Side-chain swaps in a nanobody directed at a bacterial helix-turn-helix protein

The starting design is a 118-residue nanobody (VHH), modelled against the helices and a strand of a bacterial helix-turn-helix family protein. All structures and binding effects described here are computed, not measured.

Target sequence: MPRIDERSWKKIFELGNNGKYDDEAYAEILATVLNLRVEKGLTQSDVARISGLSTSMISKIESQYTVPSVKNFLRYIFALDLDWELVHKR

Starting nanobody: QVQLVEYGGGSVQAGGYLRLSCVASGSISSIAAMGWYRQAPGKERELVASIISGILILYADSVKGRFTISRDNAKNTVYLQMNSLKPEDTAVYYCAATRKGSTGVDYWGQGTQVTVSS

Co-folded model of the target and the binder:
């Protein structure tokens, strides 16, 4: 069962790999979170309602048209009933 | 191309603990995320925890503060420490891995049963 359109996801990865940010890591994180939204059956409008972000903002984040602030990205994550932690590198 | 093997499942009393491990082998340099899903009888498979790009960890809210995911890069092994277990945690736990550039989980382990009795 497909969760997201593969062509749209490849566009996300291509934009992320064009080098303005640590694009590979961010793209992998975003792809994972986006897939979890789809797996939970939540629409962009659902996440907007829960997170307090606009539907337009959710759409722009997911297409990588914009790179959100850490605060706004966390709102997106929390709307999916997820918590987060940073990896401690050794 | 990538094989995932889970260890550590079993039966415990409520309030107990278990530690799961998942060993990855094969073309592991292509893996961007590793983690754990679970599936209880009559329910859909759900994310428990994931480590993404060696930077970010995500947990299902239901396991917050009780479960800890970690990774040993030298052994290509991911662990799930499960504390304060509840009967609701009873499920088959699957190791999962996602390739770089992929749209979802590309590799699944065969699963290990965790049973928590009251």
């Amino acid at each position: 069962m497909p969760r997201i359109d593969e062509r749209s996801w490849k566009k996300i990865f291509e934009l992320g790999n064009n080098g303005k940010y640590d694009d590979e890591a961010y793209a992998e994180i975003l792809a994972t979170v986006l897939n979890l939204r789809v797996e939970k059956g939540l629409t962009q409008s659902d996440v907007a309602r829960i997170s307090g972000l606009s539907t337009s903002m959710i759409s722009k984040i997911e297409s990588q048209y914009t790179v959100p602030s850490v605060k706004n990205f966390l709102r997106y994550i929390f709307a999916l009933d997820l918590d987060w932690e940073l990896v401690h590198k050794r | 191309q990538v094989q995932l093997v889970e260890y550590g499942g079993g039966s415990v009393q409520a309030g107990g603990y278990l530690r799961l491990s998942c060993v990855a082998s094969g073309s592991i340099s292509s893996i961007a995320a590793m983690g754990w899903y679970r599936q209880a009888p009559g329910k859909e498979r759900e994310l428990v925890a994931s480590i993404i790009s060696g930077i970010l960890i995500l947990y299902a809210d239901s396991v917050k503060g009780r479960f800890t995911i970690s990774r040993d890069n030298a052994k290509n092994t991911v662990y799930l420490q499960m504390n304060s277990l509840k009967p609701e945690d009873t499920a088959v736990y699957y190791c999962a891995a996602t390739r770089k550039g992929s749209t979802g989980v590309d590799y699944w382990g065969q699963g290990t049963q965790v049973t928590v009795s009251s």

Numbering is sequential along each chain, not by an antibody scheme. The binder's Ile55, Ile57, Tyr59 and Asp61 form backbone hydrogen bonds with target Val87, Glu85, Asp83 and Asp81, respectively. In CDR2, Ile52, Leu56 and Leu58 cover a largely nonpolar target surface that includes Ile29, Thr32, Ile77 and Trp84, while CDR3 reaches the target's N-terminal region. Each mutant is built on, and compared with, the best design so far, called the baseline.

1. Valine in place of Ile51 with alanine in place of Leu58 ranks lower, and the mutant cannot be placed reliably. In the baseline, Ile51 only grazes target Val87, whereas Leu58 rests against target Ile77. Shortening Leu58 plausibly removes hydrophobic contact, but the two CDR2 swaps are not separated.

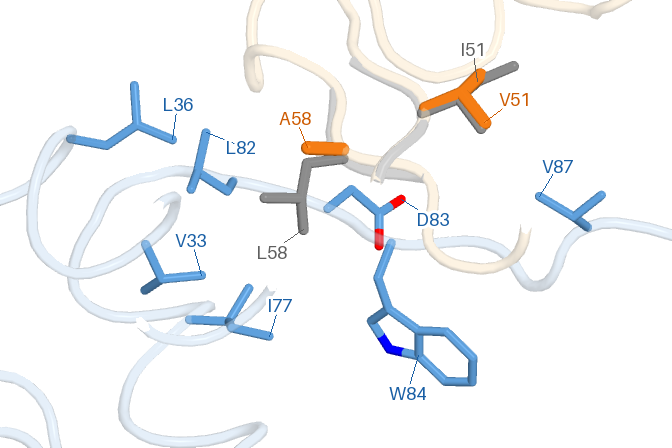
Val51 and Ala58, overlaid on the earlier pose near target Ile77 and Val87, with old side chains gray, new ones orange and target residues blue. Each close-up shows one of several predicted models, with close polar atoms joined by dashes; the description keeps to bonds found in a majority of the models.

2. Lysine in place of Tyr59 is predicted to be beneficial. This CDR2 position keeps its backbone hydrogen bond to target Asp83, and the lysine also lies against target Glu85 and forms a salt bridge with it. A long, positive side chain appears to suit this acidic strand. The mutant becomes the baseline.

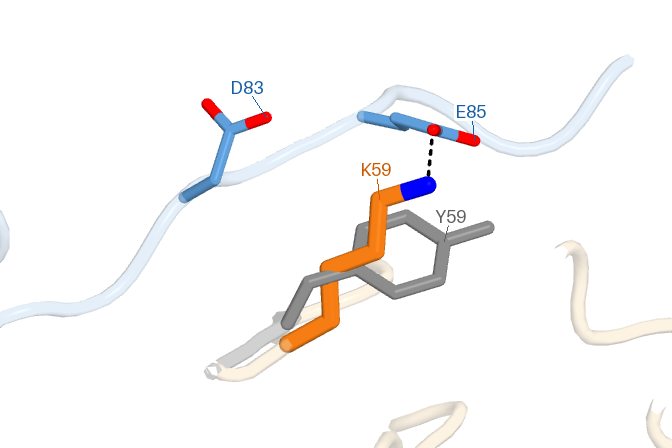
Lysine in place of Tyr59, with target Asp83 and Glu85.

3. With histidine in place of Lys59, the modelled interface deteriorates. The backbone bond survives, but the shorter, mostly uncharged side chain leaves target Glu85 and leans on target Asp83. The binder's Lys64 gains a salt bridge to Asp83, while its Asp61 sits close to that like charge and some CDR3 contacts lapse. Losing the Glu85 pairing is a likely cause, and Lys59 stays.

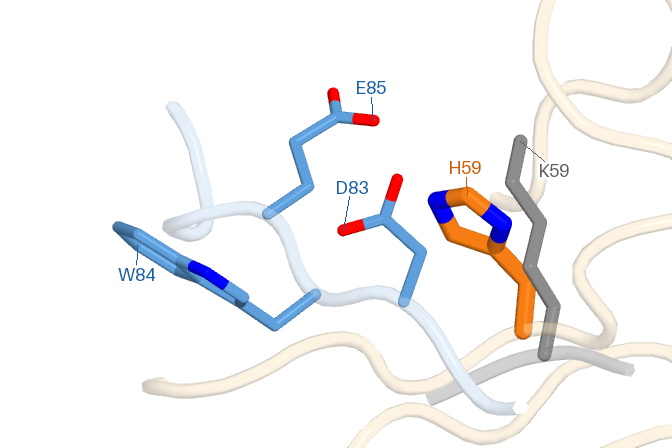
Histidine in place of Lys59, with target Asp83, Trp84 and Glu85.

4. Predicted affinity is far lower with alanine in place of Leu56, and no dependable binding mode emerges. The CDR2 leucine contacts both Ile29 on a target helix and Trp84 on the target strand. A methyl group is probably too small to fill the space between them.

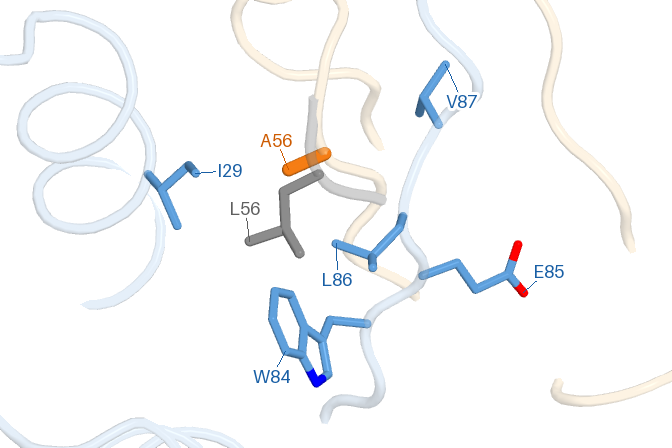
Alanine in place of Leu56, with target Ile29 and Trp84.

5. Isoleucine in place of Leu56 plus lysine in place of Leu58 ranks far lower, leaving the binder's position uncertain. The first swap alters the branching beside target Ile29 and Trp84, and the second brings a charge to the site facing target Ile77. Either could disrupt the nonpolar fit.

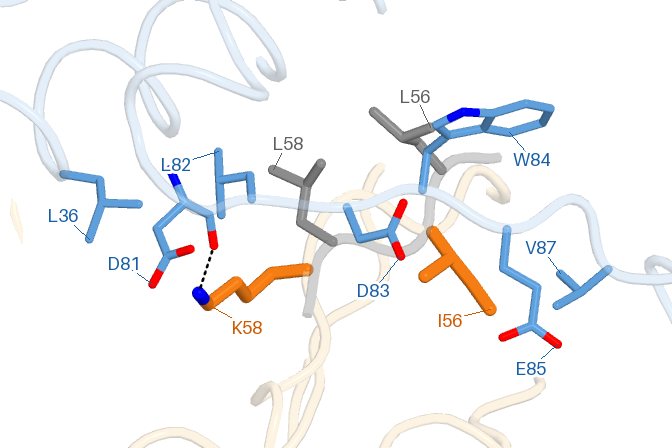
Ile56 and Lys58, with target Leu36, Leu82 and Trp84.

6. Glutamine in place of Ser53 is predicted to be neutral. The CDR2 serine touches target Ala25 and hydrogen-bonds to target Glu28. Glutamine lies against both, loses that bond and gains a backbone hydrogen bond to target Tyr21. The exchange seems roughly even, and the baseline keeps serine.

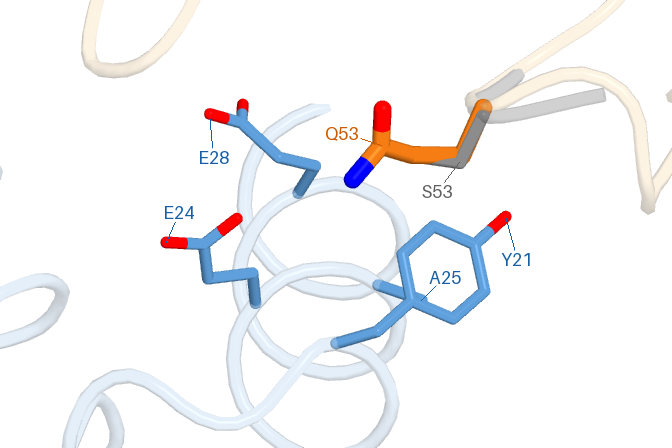
Glutamine in place of Ser53, with target Tyr21, Ala25 and Glu28.

7. The ranking holds about steady with alanine in place of Gly54. Like glycine, alanine only brushes target Val87 and Lys89, although it also skims target Tyr21. This CDR2 position appears too peripheral for a methyl group to matter, and the swap is not kept.

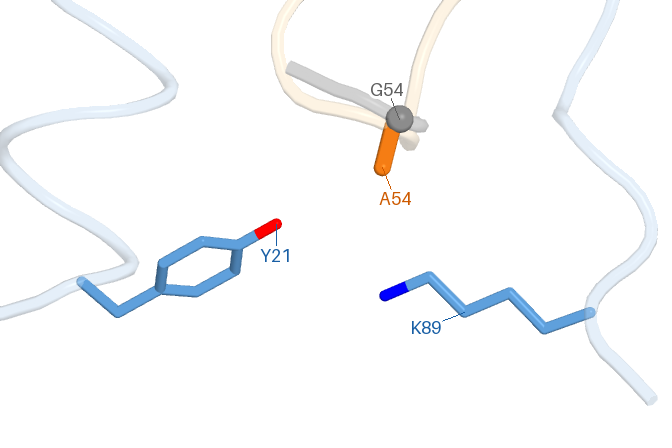
Alanine in place of Gly54, with target Tyr21 and Lys89.

8. Asparagine in place of Thr103 improves the modelled interface. It retains this CDR3 position's contacts with target Glu6 and Trp9, adds hydrogen bonds to target Arg3 and the backbone of target Ile4, and makes a backbone hydrogen bond to target Asn35. An amide, both donor and acceptor, plausibly suits these polar surroundings. Elsewhere, binder Tyr37 meets target Met1 and Glu39, and binder Leu58 reaches target Trp84. Asn103 joins Lys59 in the baseline.

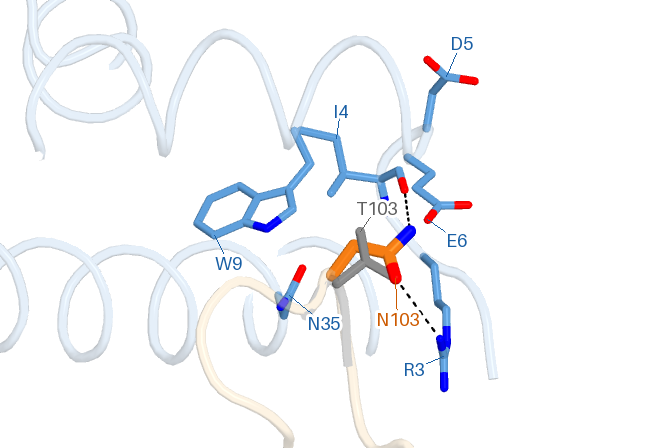
Asparagine in place of Thr103, with target Arg3, Ile4, Glu6, Trp9 and Asn35.

9. Methionine in place of Gly54 with glutamine in place of Gly104 leaves predicted affinity about the same. Both stay marginal, residue 54 near target Val87 and Lys89, and CDR3 residue 104 near target Arg3 and Asn35. Some contacts with the target's N-terminal region disappear, including Asn103's bond to Arg3, at no evident net cost. Neither swap is kept.

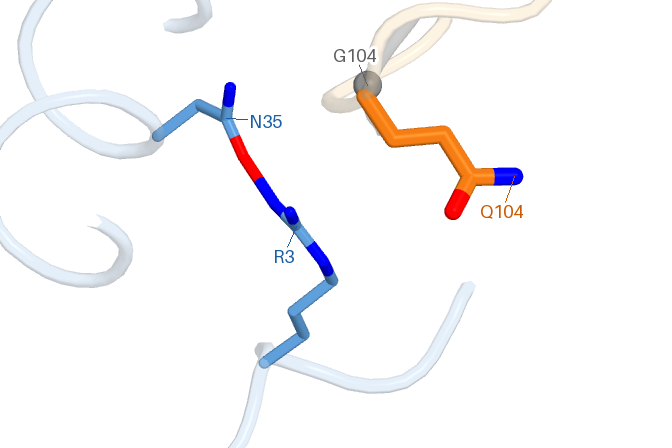
Glutamine in place of Gly104, with target Arg3 and Asn35.

10. Valine in place of Ile55 ranks about level with the baseline. It preserves the contact with target Tyr21 and the backbone bond to target Val87, though binder Tyr37 and Leu58 lose touch with target Glu39 and Trp84, respectively. The extra carbon of isoleucine seems dispensable, but the baseline is unchanged.

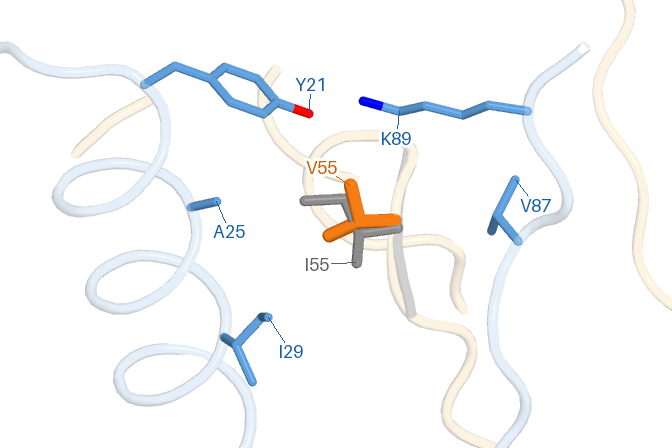
Valine in place of Ile55, with target Tyr21, Ile29 and Val87.

11. Asparagine in place of Ile52 is predicted to be strongly deleterious, and the complex has no convincing arrangement. The isoleucine sits on the target helix against Glu28, Ile29 and Thr32. A polar amide of similar size probably cannot replace that hydrophobic contact.

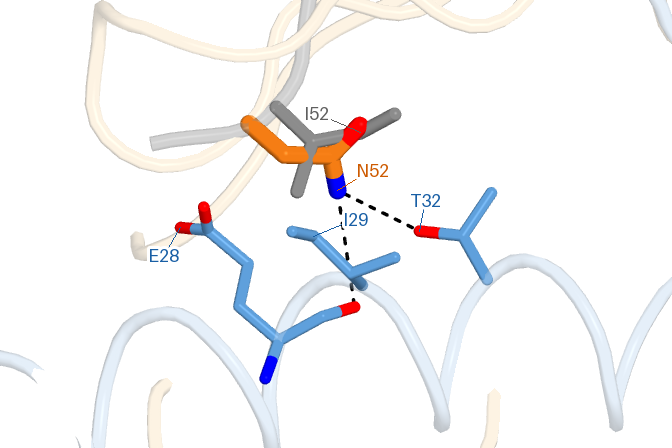
Asparagine in place of Ile52, with target Glu28, Ile29 and Thr32.

12. Leucine in place of Gly54 with leucine in place of Lys100 ranks far lower and yields no trustworthy placement. Both original residues make only glancing contact, Lys100 from CDR3 with target Glu24 and Glu28. Since position 54 tolerates alanine and methionine in other mutants, losing a positive charge near these acids is a plausible cause, though it is not isolated.

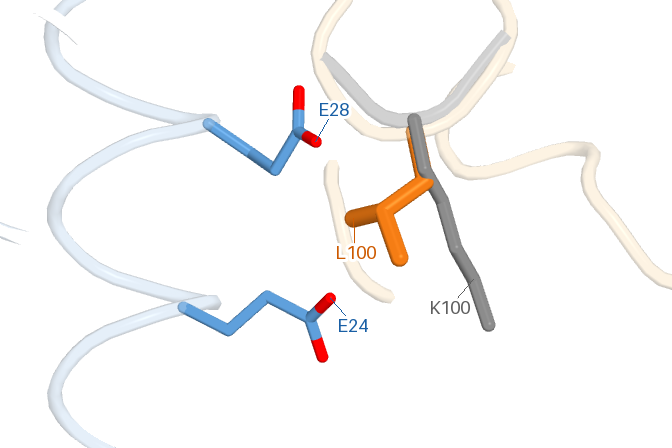
Leucine in place of Lys100, overlaid on the earlier pose with target Glu24 and Glu28.

13. Glycine in place of Ser102 makes little difference to predicted affinity. CDR3 residues 101 and 102 both lose backbone hydrogen bonds to target Trp9, and the glycine has no lasting target contact. Asn103 also releases target Arg3. These bonds appear to contribute little, and serine remains in the baseline.

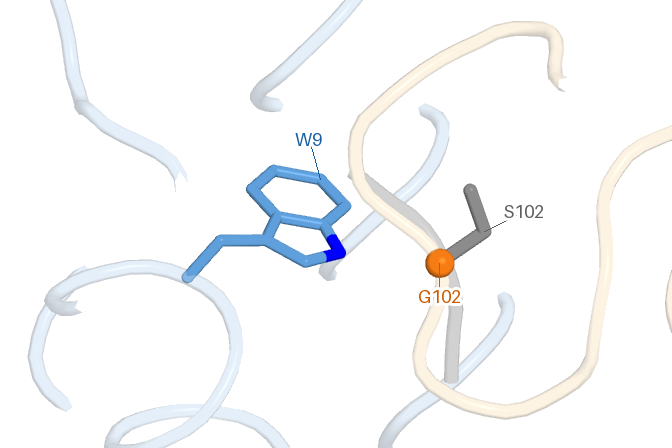
Glycine in place of Ser102, with target Trp9.

14. The modelled interface deteriorates sharply with asparagine in place of Ile52 and arginine in place of Ser53. No reliable pose remains to compare with the old contacts at target Tyr21, Ala25 and the adjoining helix. Asn52 alone has a similar effect, so arginine evidently does not rescue it, despite the target acids nearby.

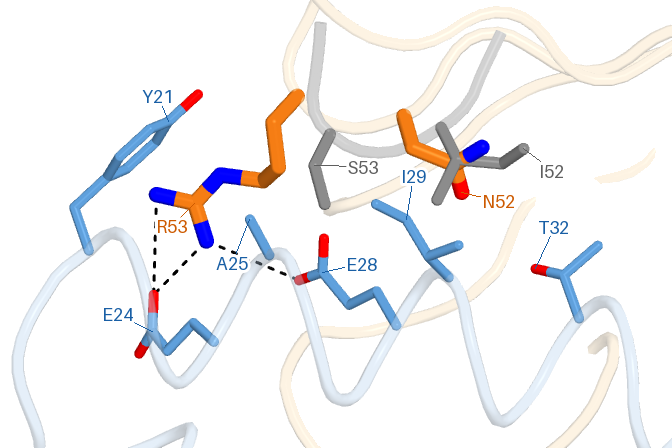
Asn52 and Arg53, with target Glu24, Ala25, Glu28, Ile29 and Thr32.

15. Leucine in place of Ile55 is predicted to be neutral and is not adopted. The backbone bond to target Val87 persists, while the contact with target Tyr21 lapses, as does Asn103's with target Glu6. As with valine, the main chain seems to matter more here than the exact aliphatic shape.

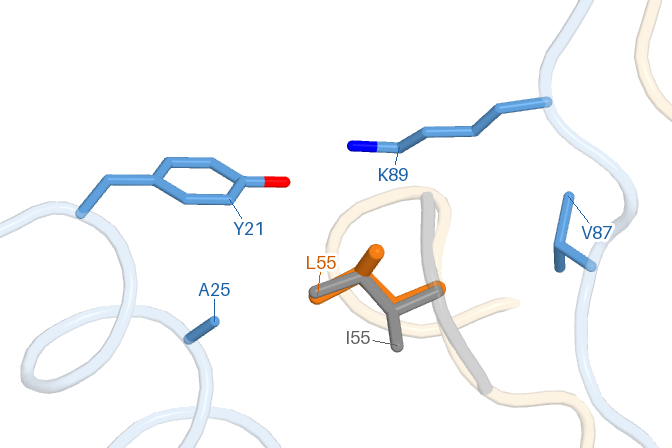
Leucine in place of Ile55, with target Tyr21 and Val87.

16. Alanine in place of Ile52 with glycine in place of Asn103 ranks far lower, with the docking unresolved. One swap removes most of the side chain covering target Ile29 and Thr32, and the other removes the amide beside target Arg3 and Ile4. The result fits a need for hydrophobic bulk at 52, but either loss could contribute.

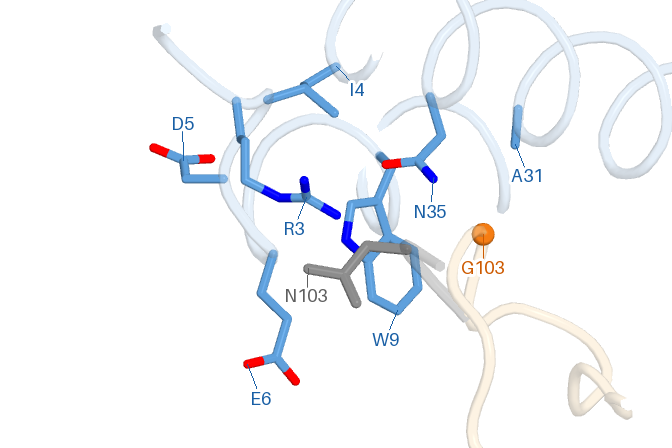
Glycine in place of Asn103, with target Arg3, Ile4, Glu6, Trp9 and Asn35.

17. Predicted affinity is higher with tyrosine in place of Ala32 and glycine in place of Ser102. The CDR1 tyrosine contacts target Glu28, as alanine does, but offers a broader surface. Binder Ser53 now hydrogen-bonds to that glutamate, Ile52 loses contact with it, and Lys100 forms a salt bridge with target Glu24. The backbone bonds to target Trp9 again vanish. Because Gly102 alone is neutral in the same background, tyrosine probably supplies the gain. Both swaps enter the baseline.

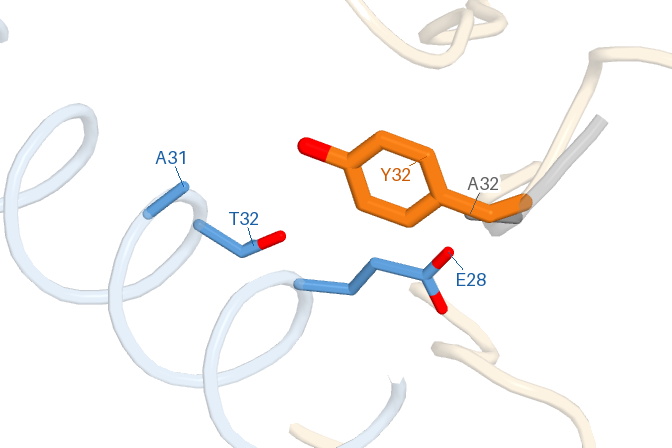
Tyrosine in place of Ala32, with target Glu28, Ala31 and Thr32.

18. Histidine in place of Tyr32 with proline in place of Ser53 is predicted to be highly deleterious, and no credible complex results. Histidine offers target Glu28 a smaller ring, while proline removes the hydroxyl available to bond with it and constrains the CDR2 backbone. Their separate effects are unknown.

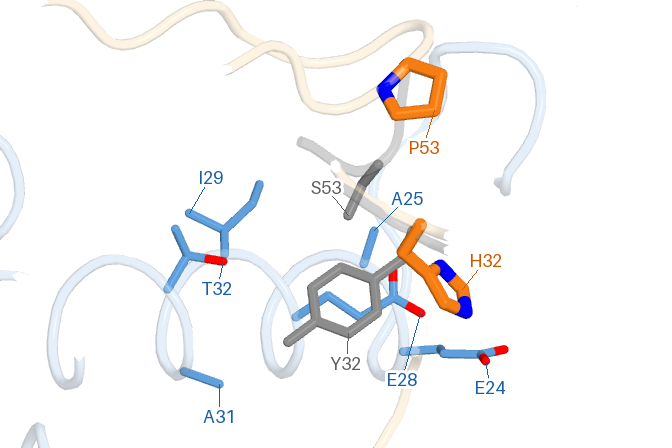
His32 and Pro53, overlaid on the earlier pose with target Ala25, Glu28 and Thr32.

19. Aspartate in place of Gly104 ranks lower and is dropped. Both residues merely graze target Asn35, so the contacts do not explain the result. Glutamine is tolerated here in mutant 9, which hints that negative charge, more than size, is the difficulty.

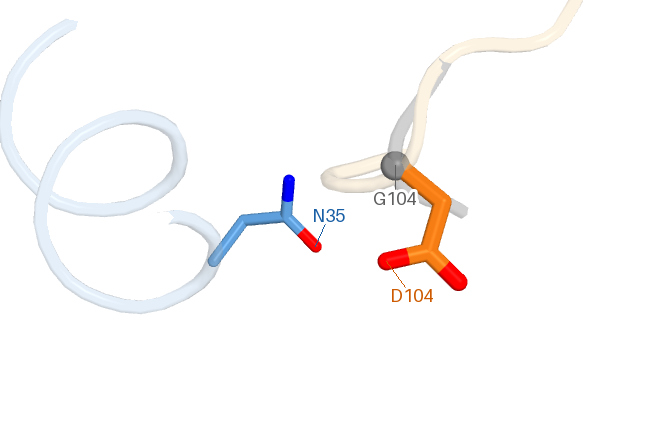
Aspartate in place of Gly104 beside target Asn35, with the earlier binder overlaid on the new pose.

The best design is mutant 17, which carries Tyr32, Lys59, Gly102 and Asn103. It ranks far higher than the start, and its predicted interface is moderately confident.

Final nanobody: QVQLVEYGGGSVQAGGYLRLSCVASGSISSIYAMGWYRQAPGKERELVASIISGILILKADSVKGRFTISRDNAKNTVYLQMNSLKPEDTAVYYCAATRKGGNGVDYWGQGTQVTVSS

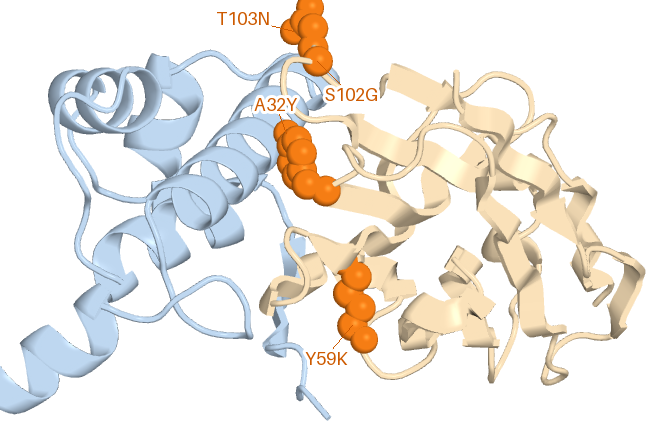
The final complex, with the target pale blue, the binder pale orange and side chains that differ from the start as orange spheres.

The predictions favor a binder that pairs its backbone with the target from Asp81 to Val87 and covers the neighbouring nonpolar surface. That calls for large aliphatic side chains: Ile52 against target Ile29 and Thr32, Leu56 against target Ile29 and Trp84, and probably Leu58, which is never changed alone, against target Ile77 and Trp84.

Around this core, the models favor lysine at binder position 59 for target Glu85 and tyrosine at 32 for target Glu28, and they suggest keeping Lys100 for target Glu24. Asparagine is preferred to threonine at 103, although its contacts are not evident in the final model. Positions 54, 55 and 102 offer some latitude, as does 53 for glutamine. The predictions argue against a polar residue at 52, a small one at 56, histidine at 59 and aspartate at 104, and, less directly, against shrinking residue 52, shrinking or charging residue 58, or placing proline at 53.